# Designing a nanobody against a Campylobacter polyketide cyclase

The target is a polyketide cyclase from an unclassified Campylobacter.

Target sequence: MATCTTTSKINCDIKRVWQVVTSFKECVWRSDLKETKILDETHFVEISKNSRQTNFKITLCKPYERLELEIENESIKGSWIGNFKEENSQTILNFTENIKPKNIFLAPILYFYLKKQQNLYISDLKRALNC

Starting nanobody, numbered sequentially along the chain: QVQLQESGGGLVQAGGSLRLSCAASGRTSSLAAMGWFRQAPGKEREFVATVNLNSGRTVYADFVKGRFTLSRDNAKNMVYLQMNSLKPEDTAVYYCGAGNIFPFGTDEDYYYYWGQGTQVTVSS

In silico complex, binder last:
Amino acid sequence: MATCTTTSKINCDIKRVWQVVTSFKECVWRSDLKETKILDETHFVEISKNSRQTNFKITLCKPYERLELEIENESIKGSWIGNFKEENSQTILNFTENIKPKNIFLAPILYFYLKKQQNLYISDLKRALNC
Amino acid sequence: QVQLQESGGGLVQAGGSLRLSCAASGRTSSLAAMGWFRQAPGKEREFVATVNLNSGRTVYADFVKGRFTLSRDNAKNMVYLQMNSLKPEDTAVYYCGAGNIFPFGTDEDYYYYWGQGTQVTVSS
């Protein structure tokens, strides 16, 4: 089990941030994705540029406060928790991933991979918001 | 950016019918839900009906009791609210809302985009 948490401050109001984060069908702002597919009300799939498929399930949604996802692909399984708070017209994000490798040989590198992916996500998000 | 425009409101006698329309324009590809809310004078805005834009599944407030039917035309980015057997207590401004997540309930916070509303008045 690897746990990776990032906190970031975004110089945009919370509604704009929430709108981009929850636009699951629109993947152009994500530099690591080729496509997303909406399966049903709570399930979607991300297809990376390396053709890796990752399945997501929305397990909790409190608009402008909290989003919880289950994550699974052939290598990993776990959860993503996003907390959102507005402070002085800025948004404070706290994202936590709790990921279990399906192969014990992945465990040594899993935290580094998750941290790299979180940093990329935050960078892409800031670029999409242009703020 | 998504713009919503309601139409079809008006004055009708109790027992009558009206059909509300909501047209969505702009960057609509991310939308997962479109729905209707209403606000009577002095009351809080309340949920009426919503539709999942991917599946077509609809959810109605309990007070609807089969009197209203929500339908969609994805090719035109339109939703329609057919309101039958109208009662004076249905008098309200009706708002179209749209959002990127199909709601887990009736909370209006799921809807980021809103129209300006259309007045429905039901006389006895």
């Amino acid at each position: 089990m690897a746990t990776c948490t990032t906190t970031s401050k975004i110089n945009c109001d919370i509604k704009r941030v929430w709108q981009v984060v929850t636009s699951f069908k629109e993947c152009v702002w994500r530099s690591d994705l080729k496509e997303t597919k909406i399966l049903d009300e709570t399930h979607f799939v991300e297809i990376s540029k390396n053709s890796r498929q990752t399945n997501f399930k929305i397990t909790l949604c409190k608009p402008y406060e909290r989003l919880e996802l289950e994550i699974e692909n052939e290598s990993i399984k776990g959860s993503w928790i996003g907390n959102f708070k507005e402070e002085n017209s800025q948004t404070i994000l706290n994202f936590t991933e709790n990921i279990k490798p399906k192969n014990i040989f992945l465990a040594p590198i899993l935290y580094f991979y998750l941290k790299k992916q979180q940093n990329l996500y935050i960078s892409d998000l800031k670029r999409a918001l242009n703020c | 950016q998504v713009q919503l425009q309601e139409s079809g409101g008006g004055l009708v006698q109790a027992g009558g019918s009206l059909r509300l329309s909501c047209a969505a324009s702009g960057r609509t590809s991310s939308l997962a839900a479109m729905g209707w809310f209403r606000q009577a004078p002095g009351k809080e805005r309340e949920f009426v009906a919503t539709v999942n834009l991917n599946s077509g599944r609809t959810v109605y407030a309990d007070f609807v009791k089969g009197r209203f039917t929500l339908s969609r035309d994805n090719a035109k980015n339109m939703v329609y609210l057919q309101m039958n057997s109208l009662k004076p207590e249905d008098t309200a401004v009706y708002y179209c809302g749209a959002g990127n997540i199909f709601p887990f309930g009736t909370d209006e916070d799921y809807y980021y985009y809103w129209g300006q509303g259309t007045q429905v008045t039901v006389s006895s």

All structures and binding outcomes here are computed predictions, not measurements.

1. Would Asn54Val/Phe102Ser/Tyr110Gly in the nanobody disrupt binding? Result: Yes, predicted binding is severely disrupted. In the starting design, Phe102 rests against target Glu41, while Tyr110 contacts target Cys61 and Pro63 and hydrogen-bonds to the Cys61 backbone. Asn54 only grazes the target. The mutant has no reliable pose, so the loss of two aromatic rings is only a plausible cause.

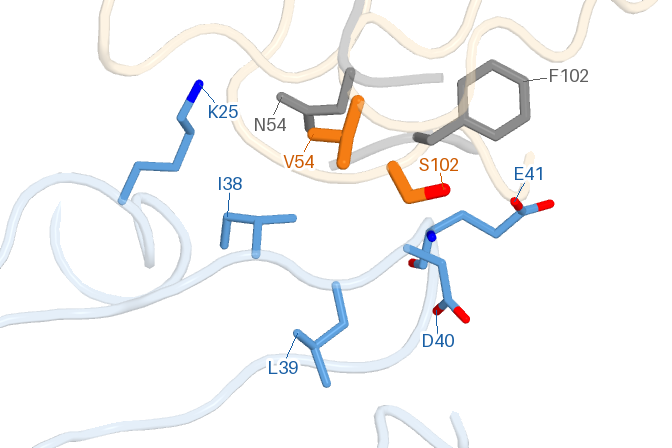
Asn54Val and Phe102Ser near target Lys25, Ile38 and Glu41, with old side chains gray, new ones orange and target residues blue. These views use one predicted model apiece and draw its polar contacts as dashes; the description keeps to bonds found in a majority of the models.

2. What does Ser55Thr/Phe102Leu do to target engagement? Result: Engagement is predicted to strengthen, and this becomes the running best. Where Phe102 meets only target Glu41, Leu102 also reaches target Phe24, Ile38, Phe44 and Ile58, suggesting that leucine fits this hydrophobic patch better. Thr55 turns a marginal contact with target Glu41 into packing and a hydrogen bond, so either substitution may contribute.

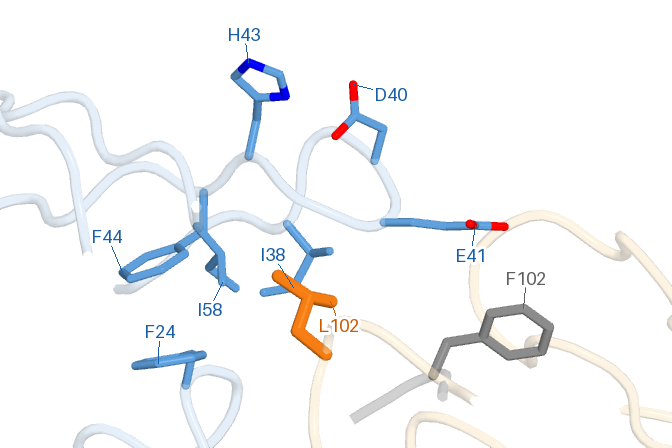
Phe102Leu with target Phe24, Ile38, Glu41, Phe44 and Ile58, the old binder laid onto the new pose.

3. Leu31Arg/Phe104Ile/Tyr110Arg: good idea or bad idea for binding? Result: Bad idea; predicted binding drops sharply. In the running best, the Leu31 backbone hydrogen-bonds to target Lys25, Phe104 touches target Glu41, and Tyr110 engages target Cys61 and Pro63. Charged arginines may be poor replacements for leucine and tyrosine here, but the mutant cannot be placed confidently enough to tell.

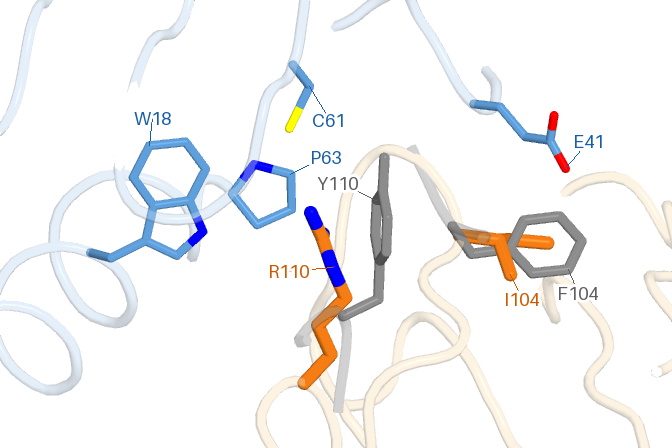
Tyr110Arg and Phe104Ile with target Trp18, Glu41, Cys61 and Pro63.

4. Does Ser29Ala/Tyr112Phe make this a weaker binder? Result: Yes, it is predicted to be weaker. Phe112 lies against target Trp18 and Gln19 but lacks the hydroxyl for tyrosine's hydrogen bond to Gln19. Binder residue 29 loses its backbone bond to target Lys25, and binder Asn100 its bond to the Gln19 backbone. These polar losses probably add up.

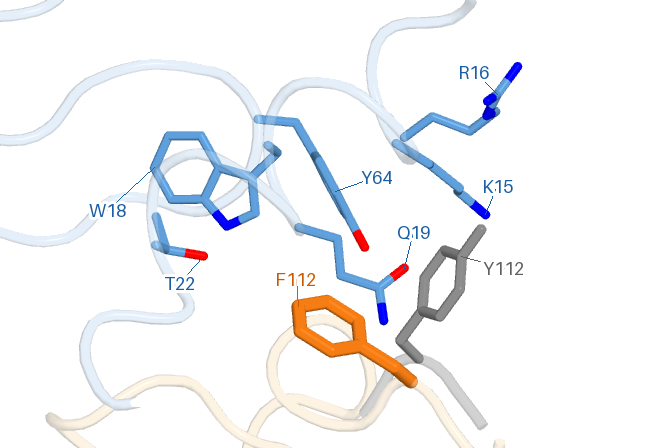
Tyr112Phe with target Lys15, Trp18, Gln19 and Thr22.

5. Is Asn54Trp/Ile101Trp/Leu102Tyr predicted to strengthen or weaken binding? Result: It is predicted to weaken it greatly. Beforehand, Asn54 hydrogen-bonds to target Lys25, Ile101 leans on target Trp18, and Leu102 occupies the hydrophobic patch. Three larger side chains may overcrowd the interface, though there is no trustworthy pose to confirm it.

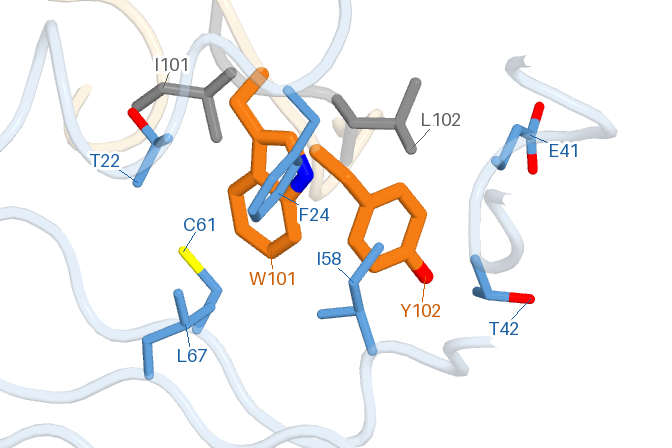
Leu102Tyr and Ile101Trp with target Thr22, Phe24, Glu41, Ile58 and Cys61.

6. Would Asn100Ser/Tyr112Phe disrupt binding? Result: Yes, modelled binding weakens. Ser100 keeps asparagine's contacts with target Ser23 but not its hydrogen bond to the target's Gln19 backbone, and Phe112 again gives up a bond to Gln19. Mutant 4 shares Tyr112Phe, which casts suspicion on the missing hydroxyl without isolating it.

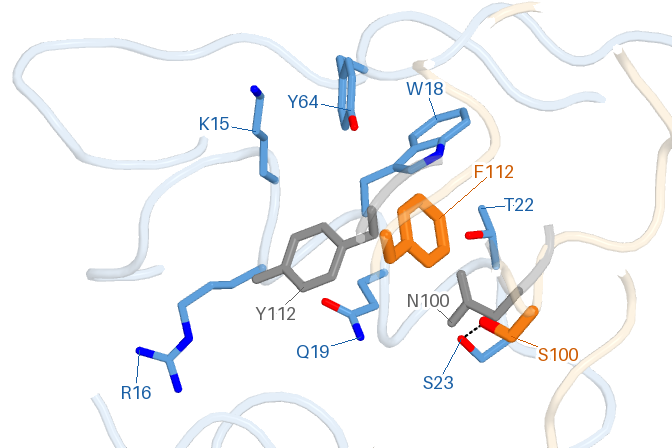
Tyr112Phe and Asn100Ser with target Trp18, Gln19, Thr22 and Ser23.

7. What is the consequence of Ser29Ala/Pro103Leu for target engagement? Result: Weaker engagement is predicted. Pro103 contacts target Ile58 and Cys61, whereas Leu103 contacts target Thr42 and Ile58 and adds a backbone hydrogen bond with target Glu41. Ala29 retains the backbone bond to target Lys25 this time. These contacts do not explain the decline.

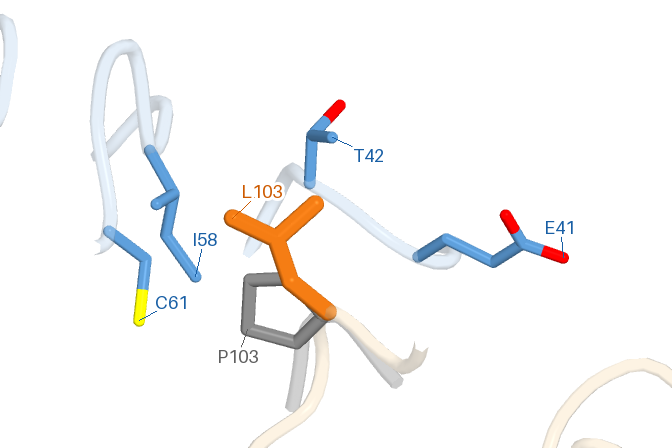
Pro103Leu with target Glu41, Thr42, Ile58 and Cys61.

8. Is Thr55Ser/Leu102Ile a good or a bad idea for binding? Result: A bad idea; computed affinity falls steeply. Ser55 loses threonine's hydrogen bond to target Glu41, and Ile102 merely brushes that residue, leaving the hydrophobic patch behind. Isoleucine is as greasy as leucine but branches closer to the backbone, so shape may matter here, although Thr55Ser could share the blame.

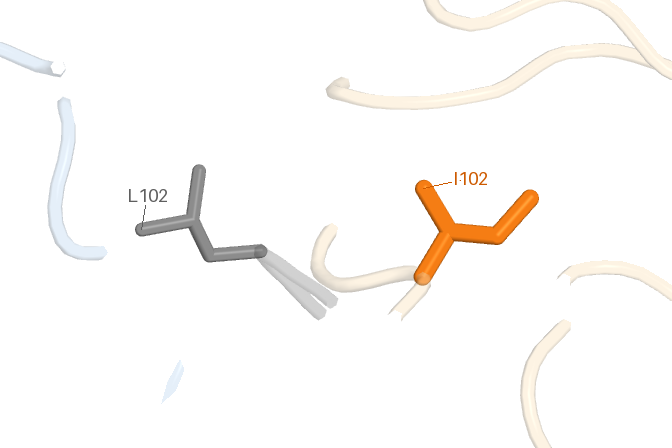
Leu102Ile, with the old binder laid onto the new pose and no target residues drawn.

9. Might Asn54Asp/Asn100Ser/Phe104Leu make the nanobody a weaker binder? Result: It is predicted to be stronger, in fact, and becomes the running best. Asp54 replaces a hydrogen bond to target Lys25 with a salt bridge, and Leu104 trades packing against target Glu41 for a backbone hydrogen bond. Ser100 still touches target Ser23 but loses both of asparagine's hydrogen bonds. The new charge pair may outweigh such losses, but it is not tested alone.

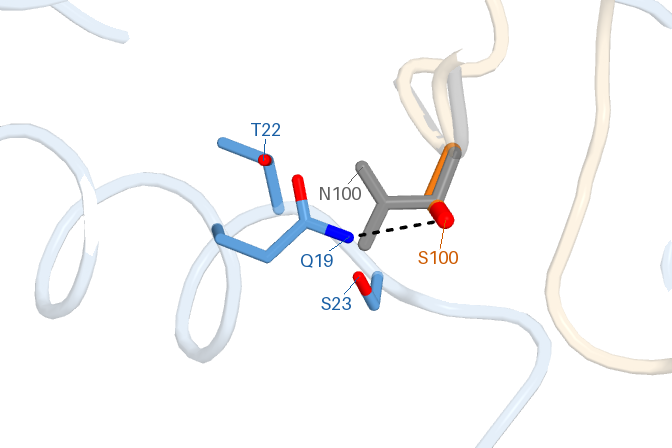
Asn100Ser with target Gln19, Thr22 and Ser23.

10. Should we expect Asn52Ser/Pro103Leu to strengthen or weaken binding? Result: It is predicted to strengthen it, and both substitutions join the running best. Ser52 adds a hydrogen bond to target Glu41, and binder Thr55 regains one lost in mutant 9. Unlike proline, Leu103 has a backbone NH to offer the Glu41 backbone, and it extends packing from target Ile58 to Cys61. Given mutant 7, its value seems to depend on the accompanying substitutions.

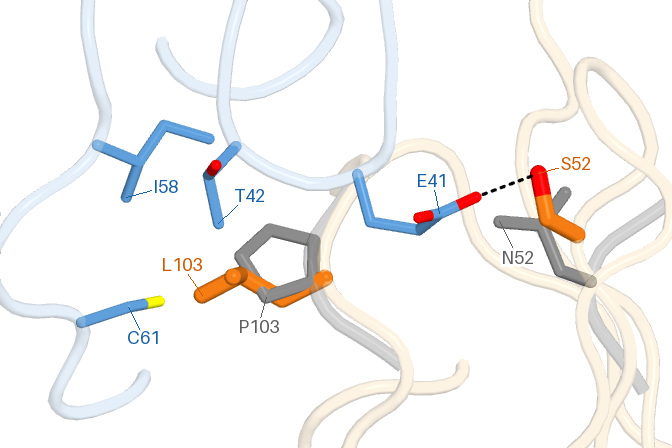
Pro103Leu and Asn52Ser with target Glu41, Thr42, Ile58 and Cys61.

11. Would Ser100Asp/Ile101Asn disrupt binding? Result: Yes, predicted binding declines. Asp100 gains a hydrogen bond to target Gln19, but Asn101 only skims target Trp18 and Cys61, where isoleucine packs. Binder Leu103 also loses its backbone bond to target Glu41. The added polar contact apparently cannot make up the difference.

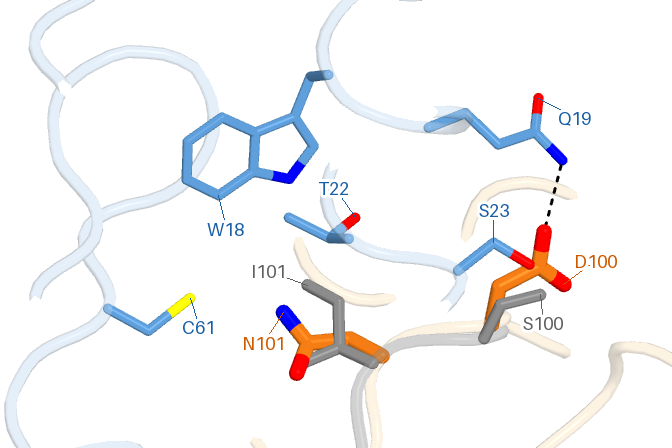
Ser100Asp and Ile101Asn with target Trp18, Gln19, Ser23 and Cys61.

12. How does Asp54Ser/Leu103Lys affect target engagement? Result: Much weaker engagement is predicted. Ser54 cannot form the salt bridge with target Lys25. Lys103 keeps the backbone bond with target Glu41 but gives up leucine's packing against target Ile58 and Cys61, a nonpolar surface that probably suits a charged side chain poorly.

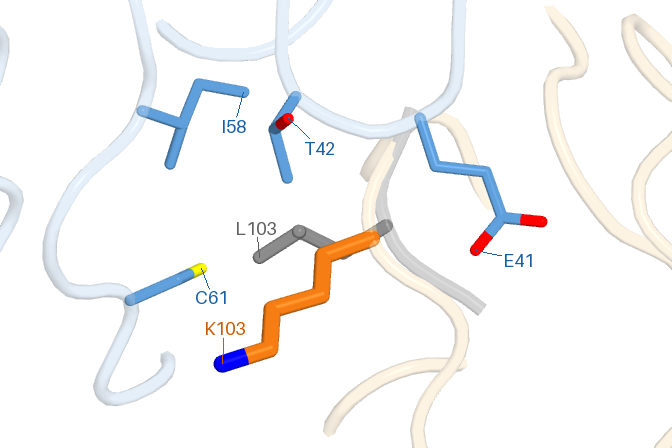
Leu103Lys with target Glu41, Thr42, Ile58 and Cys61.

13. Asp54Glu/Leu103Asp/Tyr112Phe: good idea or bad idea? Result: Bad idea; modelled binding is far weaker. The pose shifts, although Glu54 preserves the salt bridge with target Lys25. Asp103 loses leucine's packing and backbone bond, perhaps repelled by target Glu41. Phe112 forfeits the hydrogen bonds that Tyr112 now makes to target Trp18 and Thr22.

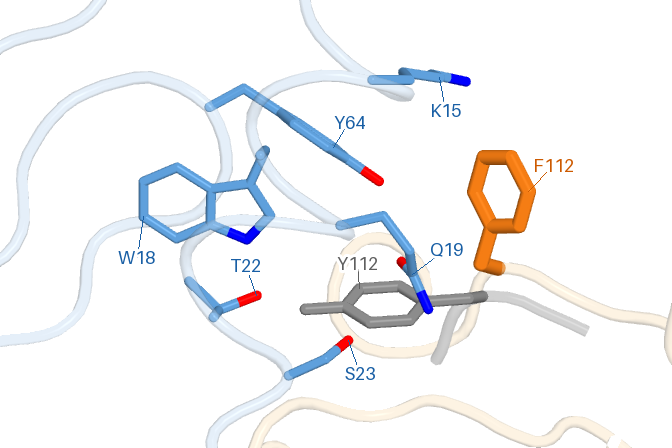
Tyr112Phe with target Lys15, Trp18, Gln19 and Thr22.

14. Does Ser29Tyr/Ser30Leu/Tyr112Lys give a weaker binder? Result: Yes, a much weaker one is predicted. Tyr29 loses serine's hydrogen bond to target Glu26, while Leu30 touches that residue as Ser30 does. Lys112 still meets target Gln19 but loses the Trp18 packing and both of tyrosine's hydrogen bonds. Binder positions 29 and 112 therefore look the likelier causes.

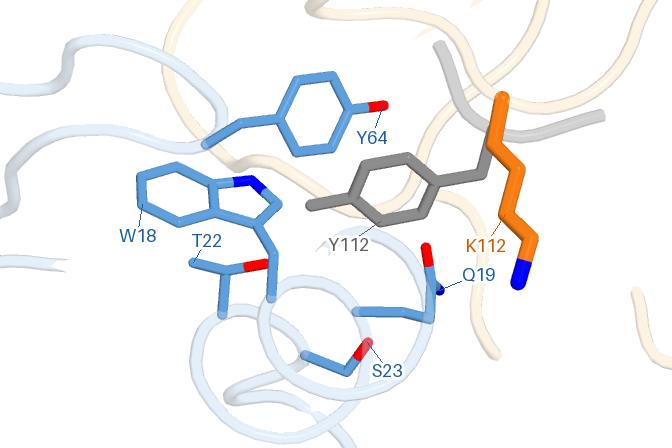
Tyr112Lys with target Trp18, Gln19 and Thr22.

15. Is Leu102Asp/Tyr110Ser predicted to strengthen or weaken binding? Result: It is predicted to weaken it drastically. No dependable pose emerges, so only the old contacts offer clues. Aspartate would bring a charge to the hydrophobic patch that Leu102 covers, and serine is probably too short to reach target Cys61 and Pro63 as Tyr110 does.

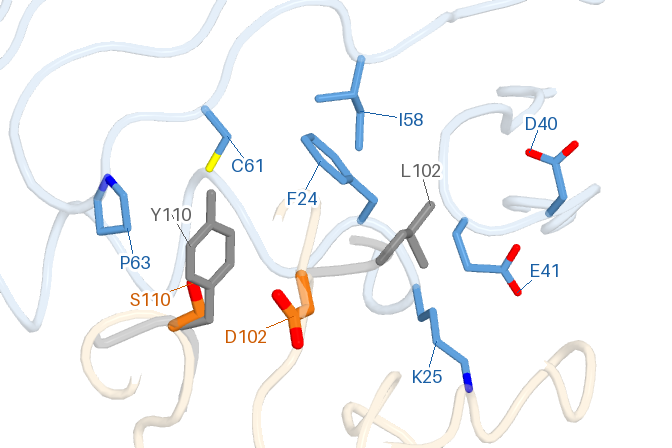
Leu102Asp and Tyr110Ser laid onto the earlier design's pose, with target Phe24, Glu41, Ile58, Cys61 and Pro63.

The best design overall is mutant 10, which carries Asn52Ser/Asn54Asp/Ser55Thr/Asn100Ser/Phe102Leu/Pro103Leu/Phe104Leu and is predicted to bind far better than the starting nanobody.

Final sequence: QVQLQESGGGLVQAGGSLRLSCAASGRTSSLAAMGWFRQAPGKEREFVATVSLDTGRTVYADFVKGRFTLSRDNAKNMVYLQMNSLKPEDTAVYYCGAGSILLLGTDEDYYYYWGQGTQVTVSS

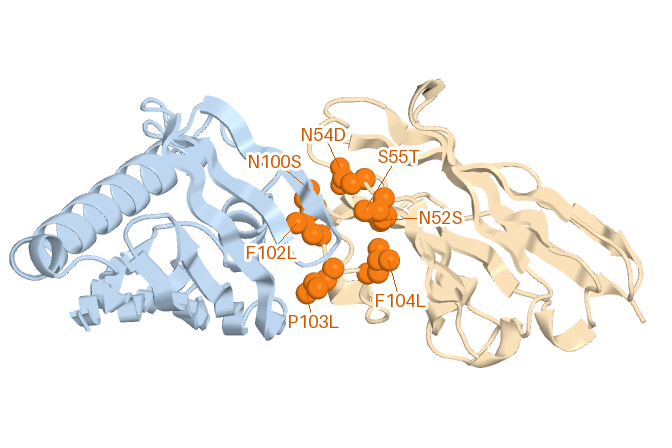
The final complex, with the target pale blue, the binder pale orange and side chains that differ from the start as orange spheres.

For this target, the predictions favor a hydrophobic center in the binder's CDR3 loop. Leu102 covers target Phe24, Ile38, Phe44 and Ile58, flanked by Ile101 against target Trp18 and Cys61, and Leu103 against target Ile58 and Cys61.

Around that center they favor polar partners. In CDR2, an acidic residue at 54 pairs with target Lys25, while the small hydroxyl side chains of Ser52 and Thr55 join the positive Arg57 around target Glu41. In CDR1, Ser29 hydrogen-bonds to target Glu26. Tyrosines at binder positions 110 and 112 combine packing with hydrogen bonds, the first at target Cys61 and Pro63, the second along the target helix bearing Trp18, Gln19 and Thr22.

The predictions argue against polar or charged side chains at binder positions 101 to 103, aromatic rings or isoleucine at 102, and replacing Ser29 or either tyrosine. Because every mutant combines substitutions, each of these preferences remains an inference.